Nanobody replacements at the surface of a DUF5615 domain-containing protein

The target is a DUF5615 domain-containing protein, possibly a single domain of it, and the binder is a 113-residue nanobody. Both are numbered sequentially, with no antibody numbering scheme.

Target sequence: MRFLVDECTGSKVARWLRDRGYEVFSVYDEARGISDDEVLEKALNENWILITNDKDFGDKVFREGSSHRGIVFLRLENERATNKINKLQLLLENYADRLPEQFVVVTENKVRFASP

Starting design: QVQLQESGGGLVQPGGSLRLSCAASGTIVSSHIMGWYRQAPGKERELVASILTDGSTKYAESVEGRFTISRDNVKNTLYLQMNSLKPEDTAMYYCRDFSSRSWGQGTQVTVSS

Predicted starting complex, target first:
């Protein structure tokens, strides 16, 4: 799987995913300053699963009808990198084969697959 | 391999204009999101302008109304037209293909009286 890590999600998350052998593009490290529209276009055209904690991507998909190749939305109260990594580790251990093409909401306590 | 060659920088007086060019190979400028970054001495690189594949454009607040990004699909070239230049626009300017991880060498713009 190929992961596009959004700017606000951060470079520590991207590094952790690379260390586990995934292909990763980090917006913070490699394309800082691009907009949400540019992030989505890249993810769609190049087949990345987007990892983000920006709620605006939910609006783009469900309200505006934007296409994607998979989105992991981290809706966490604790936004420290270690917490993001812990939740991503659990997500990948339990749901990795279900992430392509899905909008996945990750909270402190659960994983939810959202439909338009 | 994506290769980007920036040119058109130079020394210019405040209020002057420059047009930067970015000749691309190994990529098609109309098929990817393209942009211009700049880096002033002692500062981080900042995105100043970008153009999406559909041709829509985005600008940093500090350059909006003064800078224009465009492309020539026949020449496979990205442009940055810079008008009403100010001393704070002094920087090394870099072309970027957002599907690539490579950076070009950049072209220096210096705005000084």
């Amino acid at each position: 799987m190929r992961f596009l890590v959004d700017e606000c999600t951060g470079s520590k998350v991207a590094r952790w995913l690379r260390d586990r052998g995934y292909e990763v593009f980090s917006v913070y490290d490699e394309a800082r300053g691009i907009s949400d529209d540019e992030v989505l276009e890249k993810a769609l055209n190049e087949n990345w699963i987007l990892i983000t904690n920006d709620k605006d991507f939910g609006d783009k998909v469900f309200r505006e009808g934007s296409s994607h190749r998979g989105i992991v939305f981290l809706r966490l109260e604790n936004e420290r990198a270690t917490n993001k990594i812990n939740k991503l580790q659990l997500l990948l251990e339990n749901y990795a084969d279900r992430l392509p093409e899905q909008f996945v909401v990750v909270t402190e306590n659960k994983v939810r697959f959202a439909s338009p | 391999q994506v290769q980007l060659q920036e040119s058109g920088g130079g020394l210019v007086q405040p209020g002057g204009s420059l047009r930067l060019s970015c000749a691309a190979s190994g990529t098609i400028v109309s098929s990817h999101i393209m942009g211009w970054y700049r880096q002033a001495p002692g500062k981080e690189r900042e995105l100043v302008a970008s153009i999406l594949t559909d041709g829509s454009t985005k600008y940093a607040e500090s350059v909006e109304g003064r800078f224009t990004i465009s492309r020539d699909n026949v020449k496979n070239t990205l442009y940055l037209q810079m008008n009403s230049l100010k001393p704070e626009d002094t920087a090394m300017y870099y072309c970027r293909d957002f599907s690539s991880r490579s950076w070009g060498q950049g072209t220096q713009v210096t705005v000084s009286s």

The nanobody sits against an acidic helix of the target and the loop leading into it. Binder I33 in CDR1 and L52 in CDR2 rest on target E38 and E41, while nearby S50, T53 and K58 supply polar contacts to the same helix. Framework residues Y37 and L47 meet the target loop from A31 to I34. In CDR3, F98 lies against target A31 and I34, and R96 and R101 reach target E30.

All structures and effects on binding described here come from computational prediction, not measurement. Each step makes one replacement in the reference, meaning the best design so far, and is compared with it.

Step 1. K58Y in CDR2 is predicted to weaken binding. The lysine lies along target S35 and forms a salt bridge with D37, whereas the tyrosine variant cannot be placed with confidence. A neutral ring cannot pair charges with the aspartate, which may account for the loss. K58 stays.

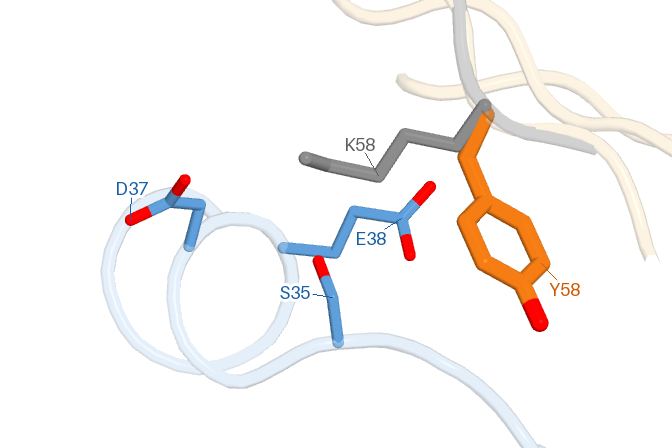
K58Y laid onto the earlier design's pose near target S35, D37 and E38, with the old side chain gray, the new one orange and target residues blue. In every panel, a dashed line is a polar contact in that particular model; a bond that most other predictions lack is treated as absent in the text.

Step 2. S99I in CDR3 is disfavored by the calculation. The serine only grazes target K42 and E46, and the isoleucine variant has no reliable pose. With so little contact to lose, the larger side chain may simply fit poorly. The reference is still the starting design.

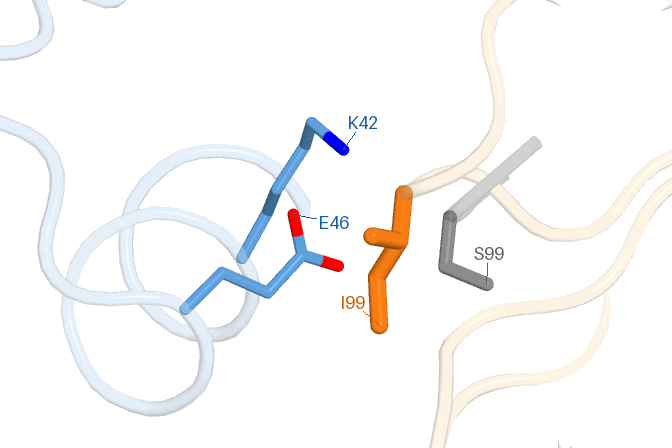
S99I beside target K42 and E46.

Step 3. With S50D in CDR2, predicted binding is reduced. The serine hydroxyl hydrogen-bonds to target E38, and the model is unsure where the aspartate variant sits. A carboxylate here would lack a hydrogen to donate and would probably repel the glutamate. S50 is kept.

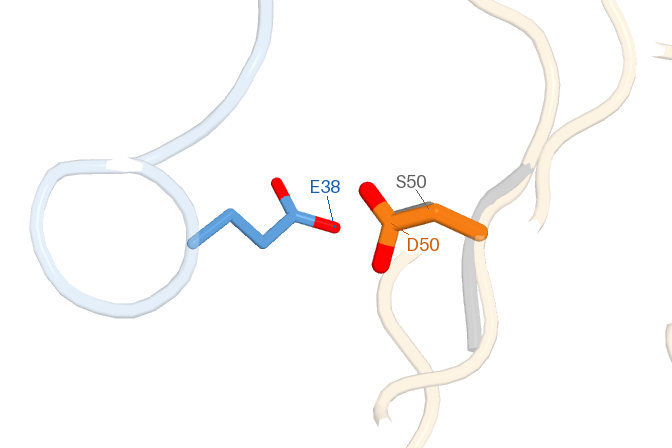
S50D laid onto the earlier design's pose, with target E38.

Step 4. S99V is predicted to strengthen binding. Where serine scarcely reaches target K42 and E46, valine settles against E46. Elsewhere, binder R101 loses its packing against target E30 but keeps the salt bridge. Valine is one carbon smaller than isoleucine, so this spot seems to suit a compact nonpolar group with little room to spare. This variant becomes the reference.

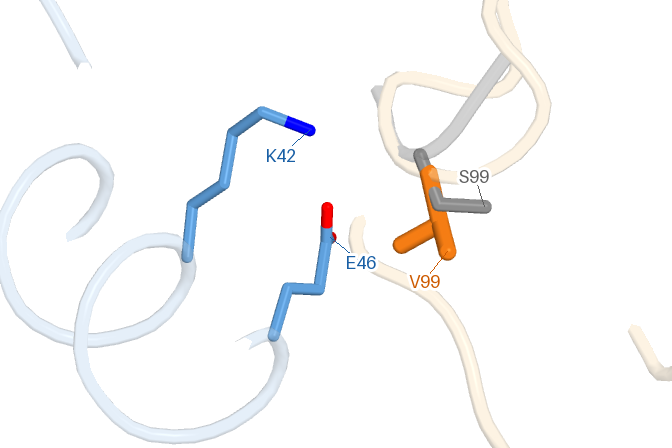
S99V beside target K42 and E46.

Step 5. R101Y in CDR3 makes the modelled interaction much weaker. Although close to the like charge of target R18, the arginine forms a salt bridge with E30, hydrogen-bonds to the V24 backbone and leans on F25. The tyrosine variant finds no dependable placement, suggesting that a ring cannot substitute for the long, charged side chain. R101 stays.

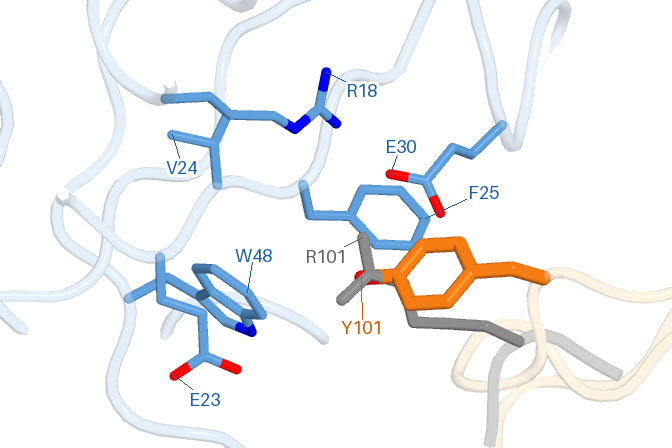
R101Y laid onto the earlier design's pose among target R18, E23, V24, F25, E30 and W48.

Step 6. The calculation strongly disfavors F98Q in CDR3. The phenylalanine covers target A31 and I34, a nonpolar patch on a heavily charged surface, and its backbone hydrogen-bonds to K42. With glutamine the pose is uncertain, plausibly because a flexible polar side chain covers that patch poorly. The replacement is dropped.

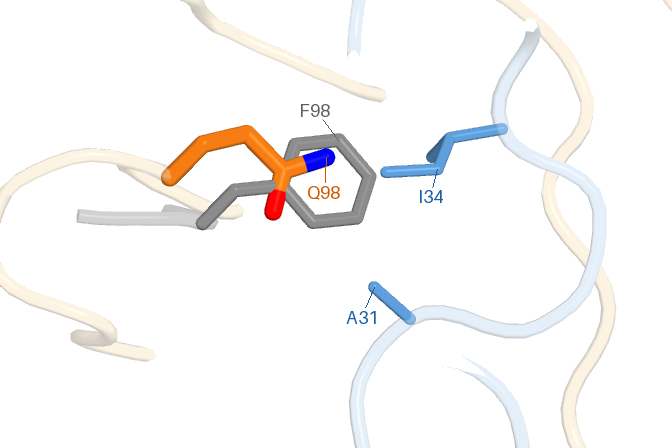
F98Q with target A31 and I34.

Step 7. R101N is predicted to weaken binding greatly. Asparagine can make hydrogen bonds, but it is neutral and probably too short to span target V24 and E30 as arginine does. No trustworthy complex emerges. As with tyrosine, any relief from repulsion by target R18 appears insufficient, and R101 remains.

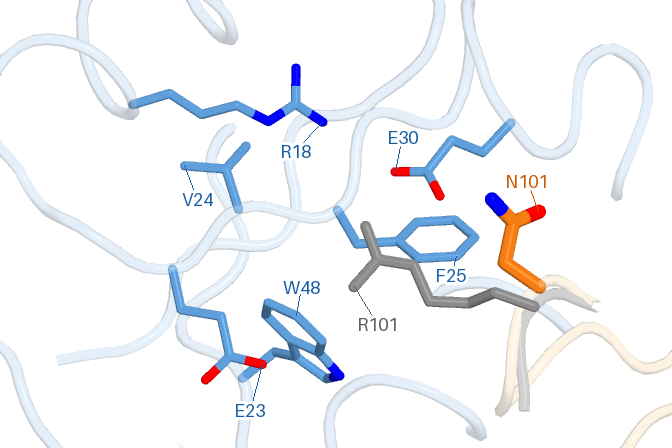
R101N laid onto the earlier design's pose among target R18, E23, V24, F25, E30 and W48.

Step 8. For S50N, predicted binding is sharply reduced. Asparagine could in principle take over the hydrogen bond to target E38, yet the variant has no well-defined pose. It is neutral, so charge alone cannot explain both results at this position, and the small size of serine may also matter. The reference is unchanged.

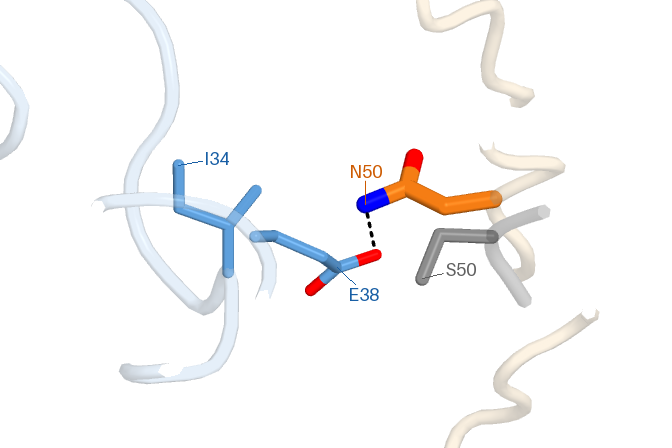
S50N near target I34 and E38.

Step 9. K58R is strongly disfavored by the calculation. Arginine retains the positive charge that lysine offers target D37, but the variant is not confidently positioned. The contacts do not explain this, though the broader guanidinium group may fit less well than an amine. K58 is retained.

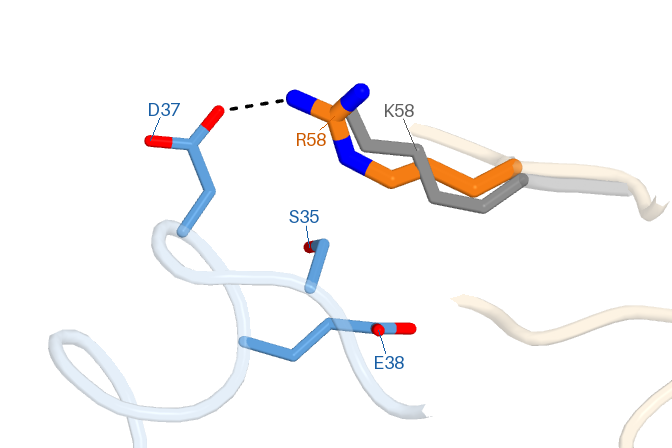
K58R near target S35, D37 and E38.

Step 10. With K58H, the modelled interaction gets far weaker. Histidine is shorter than lysine and mostly uncharged at neutral pH, making it an unlikely salt-bridge partner for target D37, and the placement is again unreliable. Together, the variants here suggest that both the charge and the slender shape of lysine count. It stays.

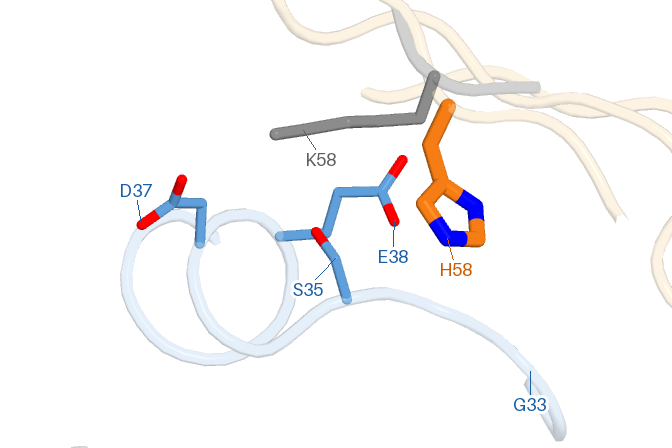
K58H near target G33, S35, D37 and E38.

Step 11. F98Y is predicted to weaken binding. Tyrosine preserves the contacts with target A31 and I34 and the backbone hydrogen bond to K42, so the contacts give no reason for the decline. One possibility is that the added hydroxyl is partly buried without a partner. F98 is kept.

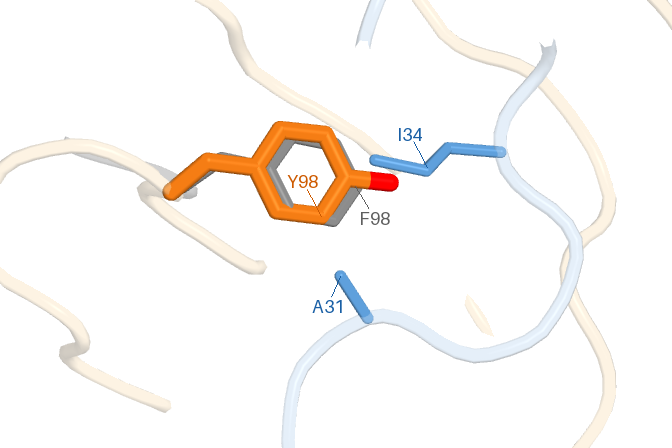
F98Y with target A31 and I34.

Step 12. Predicted binding is greatly reduced by F98K. The ring that covers target A31 and I34 gives way to a charged chain, and the model settles on no convincing arrangement. Even with acidic target E30 nearby, this spot appears to prefer a broad nonpolar face. The replacement is set aside.

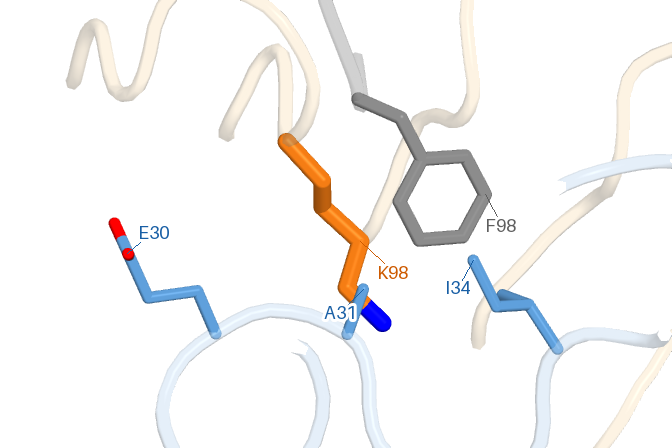
F98K with target E30, A31 and I34.

Step 13. L52H in CDR2 is predicted to weaken binding markedly. Leucine rests against target E38 and E41, whose side chains offer nonpolar carbons below their charged tips. The histidine variant lacks a credible pose, perhaps because a rigid polar ring conforms less well to that surface. L52 stays.

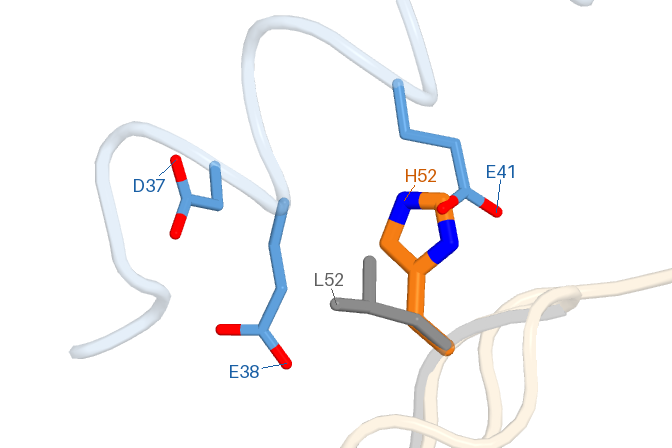
L52H laid onto the earlier design's pose beside target D37, E38 and E41.

Step 14. L52D leaves the modelled interaction much weaker. It trades the leucine lying on target E38 and E41 for a short acid facing both glutamates and D37. The pose becomes doubtful, as might be expected from charge repulsion and lost nonpolar contact. The reference stands.

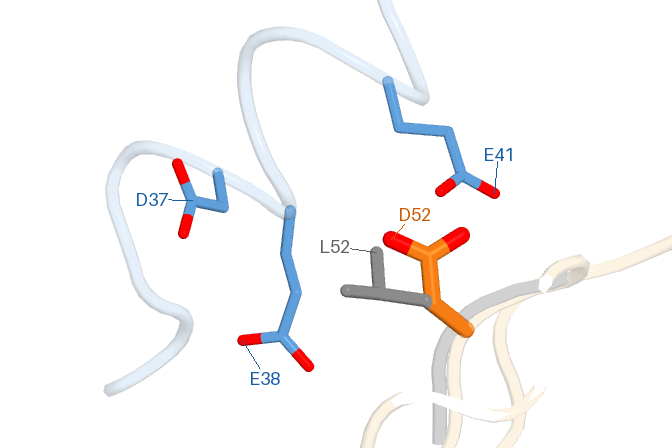
L52D laid onto the earlier design's pose beside target D37, E38 and E41.

Step 15. F98L is heavily disfavored by the calculation. Leucine is nonpolar like the phenylalanine that covers target A31 and I34, yet its complex cannot be modelled with confidence. Hydrophobicity alone seems inadequate, and the size or flatness of the ring probably matters. F98 remains.

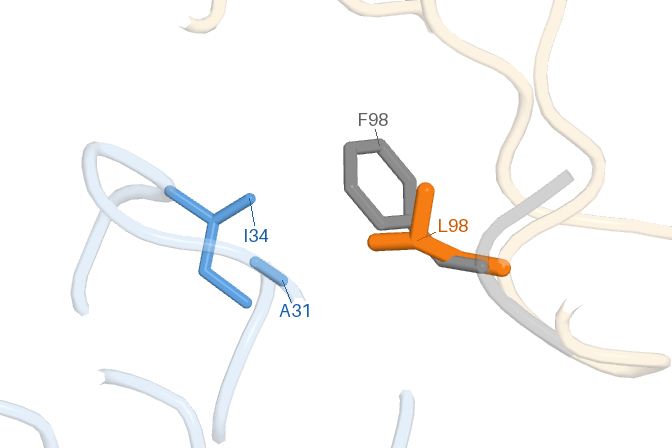
F98L with target A31 and I34.

Step 16. I33L in CDR1 is predicted to strengthen binding greatly. In the reference, isoleucine touches target E38, E41 and K42, while leucine touches only E38. The contacts therefore do not explain the gain. Moving the branch one carbon away from the backbone may let the binder sit more comfortably against the helix. The new reference carries I33L and S99V.

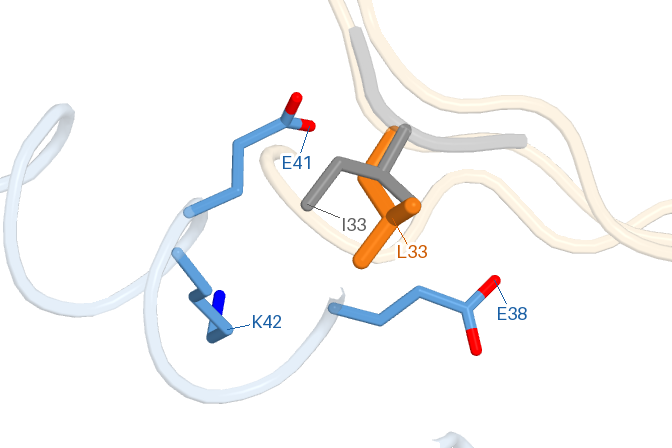
I33L beside target E38, E41 and K42.

Step 17. With F98I, predicted binding is much reduced. Isoleucine keeps the contact with target A31 and the backbone hydrogen bond to K42, but no longer reaches I34. Binder Y37 gains a hydrogen bond to the target A31 backbone, which apparently does not compensate. As with leucine, an aliphatic group seems unable to fill the ring's place, and F98 is kept.

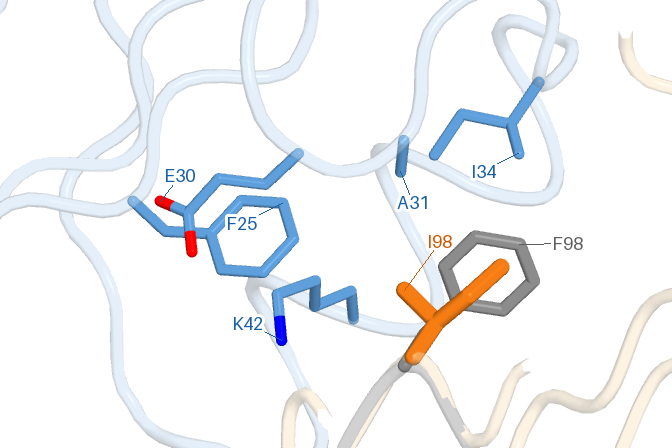
F98I among target F25, E30, A31, I34 and K42.

Step 18. L52M is favored by the calculation. Methionine maintains the contacts of leucine with target E38 and E41 and extends to D37. Its longer, flexible chain can plausibly follow the helix surface without bringing a charge to it. The replacement joins I33L and S99V in the reference.

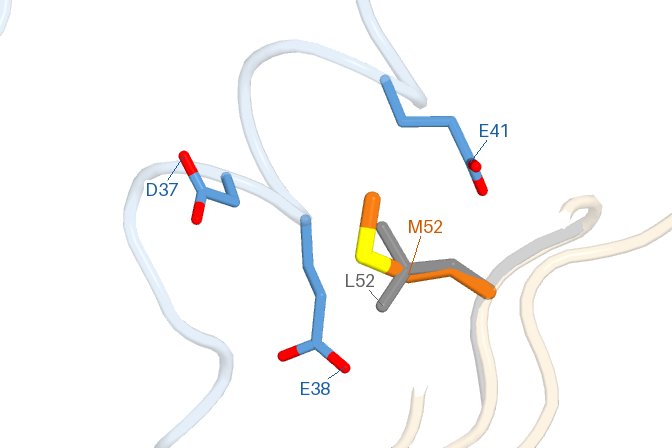
L52M beside target D37, E38 and E41.

Step 19. M52D is predicted to weaken binding severely. Methionine lies across target D37, E38 and E41, while the aspartate variant has no secure pose. This echoes step 14 and again suggests that these acidic residues do not tolerate another acid facing them. M52 stays.

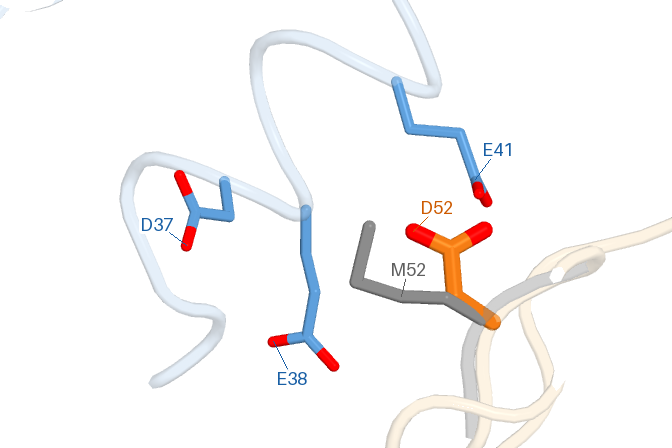
M52D laid onto the earlier design's pose beside target D37, E38 and E41.

The best design overall is that of step 18, carrying I33L, L52M and S99V. Its predicted binding is much improved over the start, and its interface is modelled with confidence.

Final design: QVQLQESGGGLVQPGGSLRLSCAASGTIVSSHLMGWYRQAPGKERELVASIMTDGSTKYAESVEGRFTISRDNVKNTLYLQMNSLKPEDTAMYYCRDFVSRSWGQGTQVTVSS

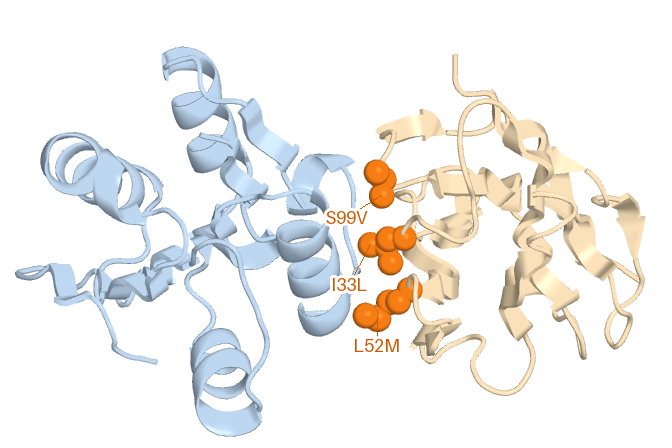
The whole final complex, with the target pale blue, the binder pale orange and side chains that differ from the start as orange spheres.

The predictions favor a binder that lays well-fitted nonpolar side chains along the target's acidic helix: leucine at 33 against E38, methionine at 52 across D37, E38 and E41, and compact valine at 99 against E46. At binder position 98 they favor phenylalanine over target A31 and I34, with even tyrosine falling short. The preferred polar anchors are a small serine at 50 for target E38, lysine at 58 for D37, and arginine at 101 for E30 and the V24 backbone. Binder Y37, E44, L47, T53 and R96 also contribute contacts in the final model, including a salt bridge from E44 to target R32, but their preferences are untested.

The calculations argue against acids at binder positions 50 and 52, histidine at 52, giving up the ring at 98, and removing the positive charge at 58 or 101. They also suggest that shape matters alongside chemical class, since arginine for lysine at 58 and isoleucine instead of valine at 99 or leucine at 33 are all disfavored.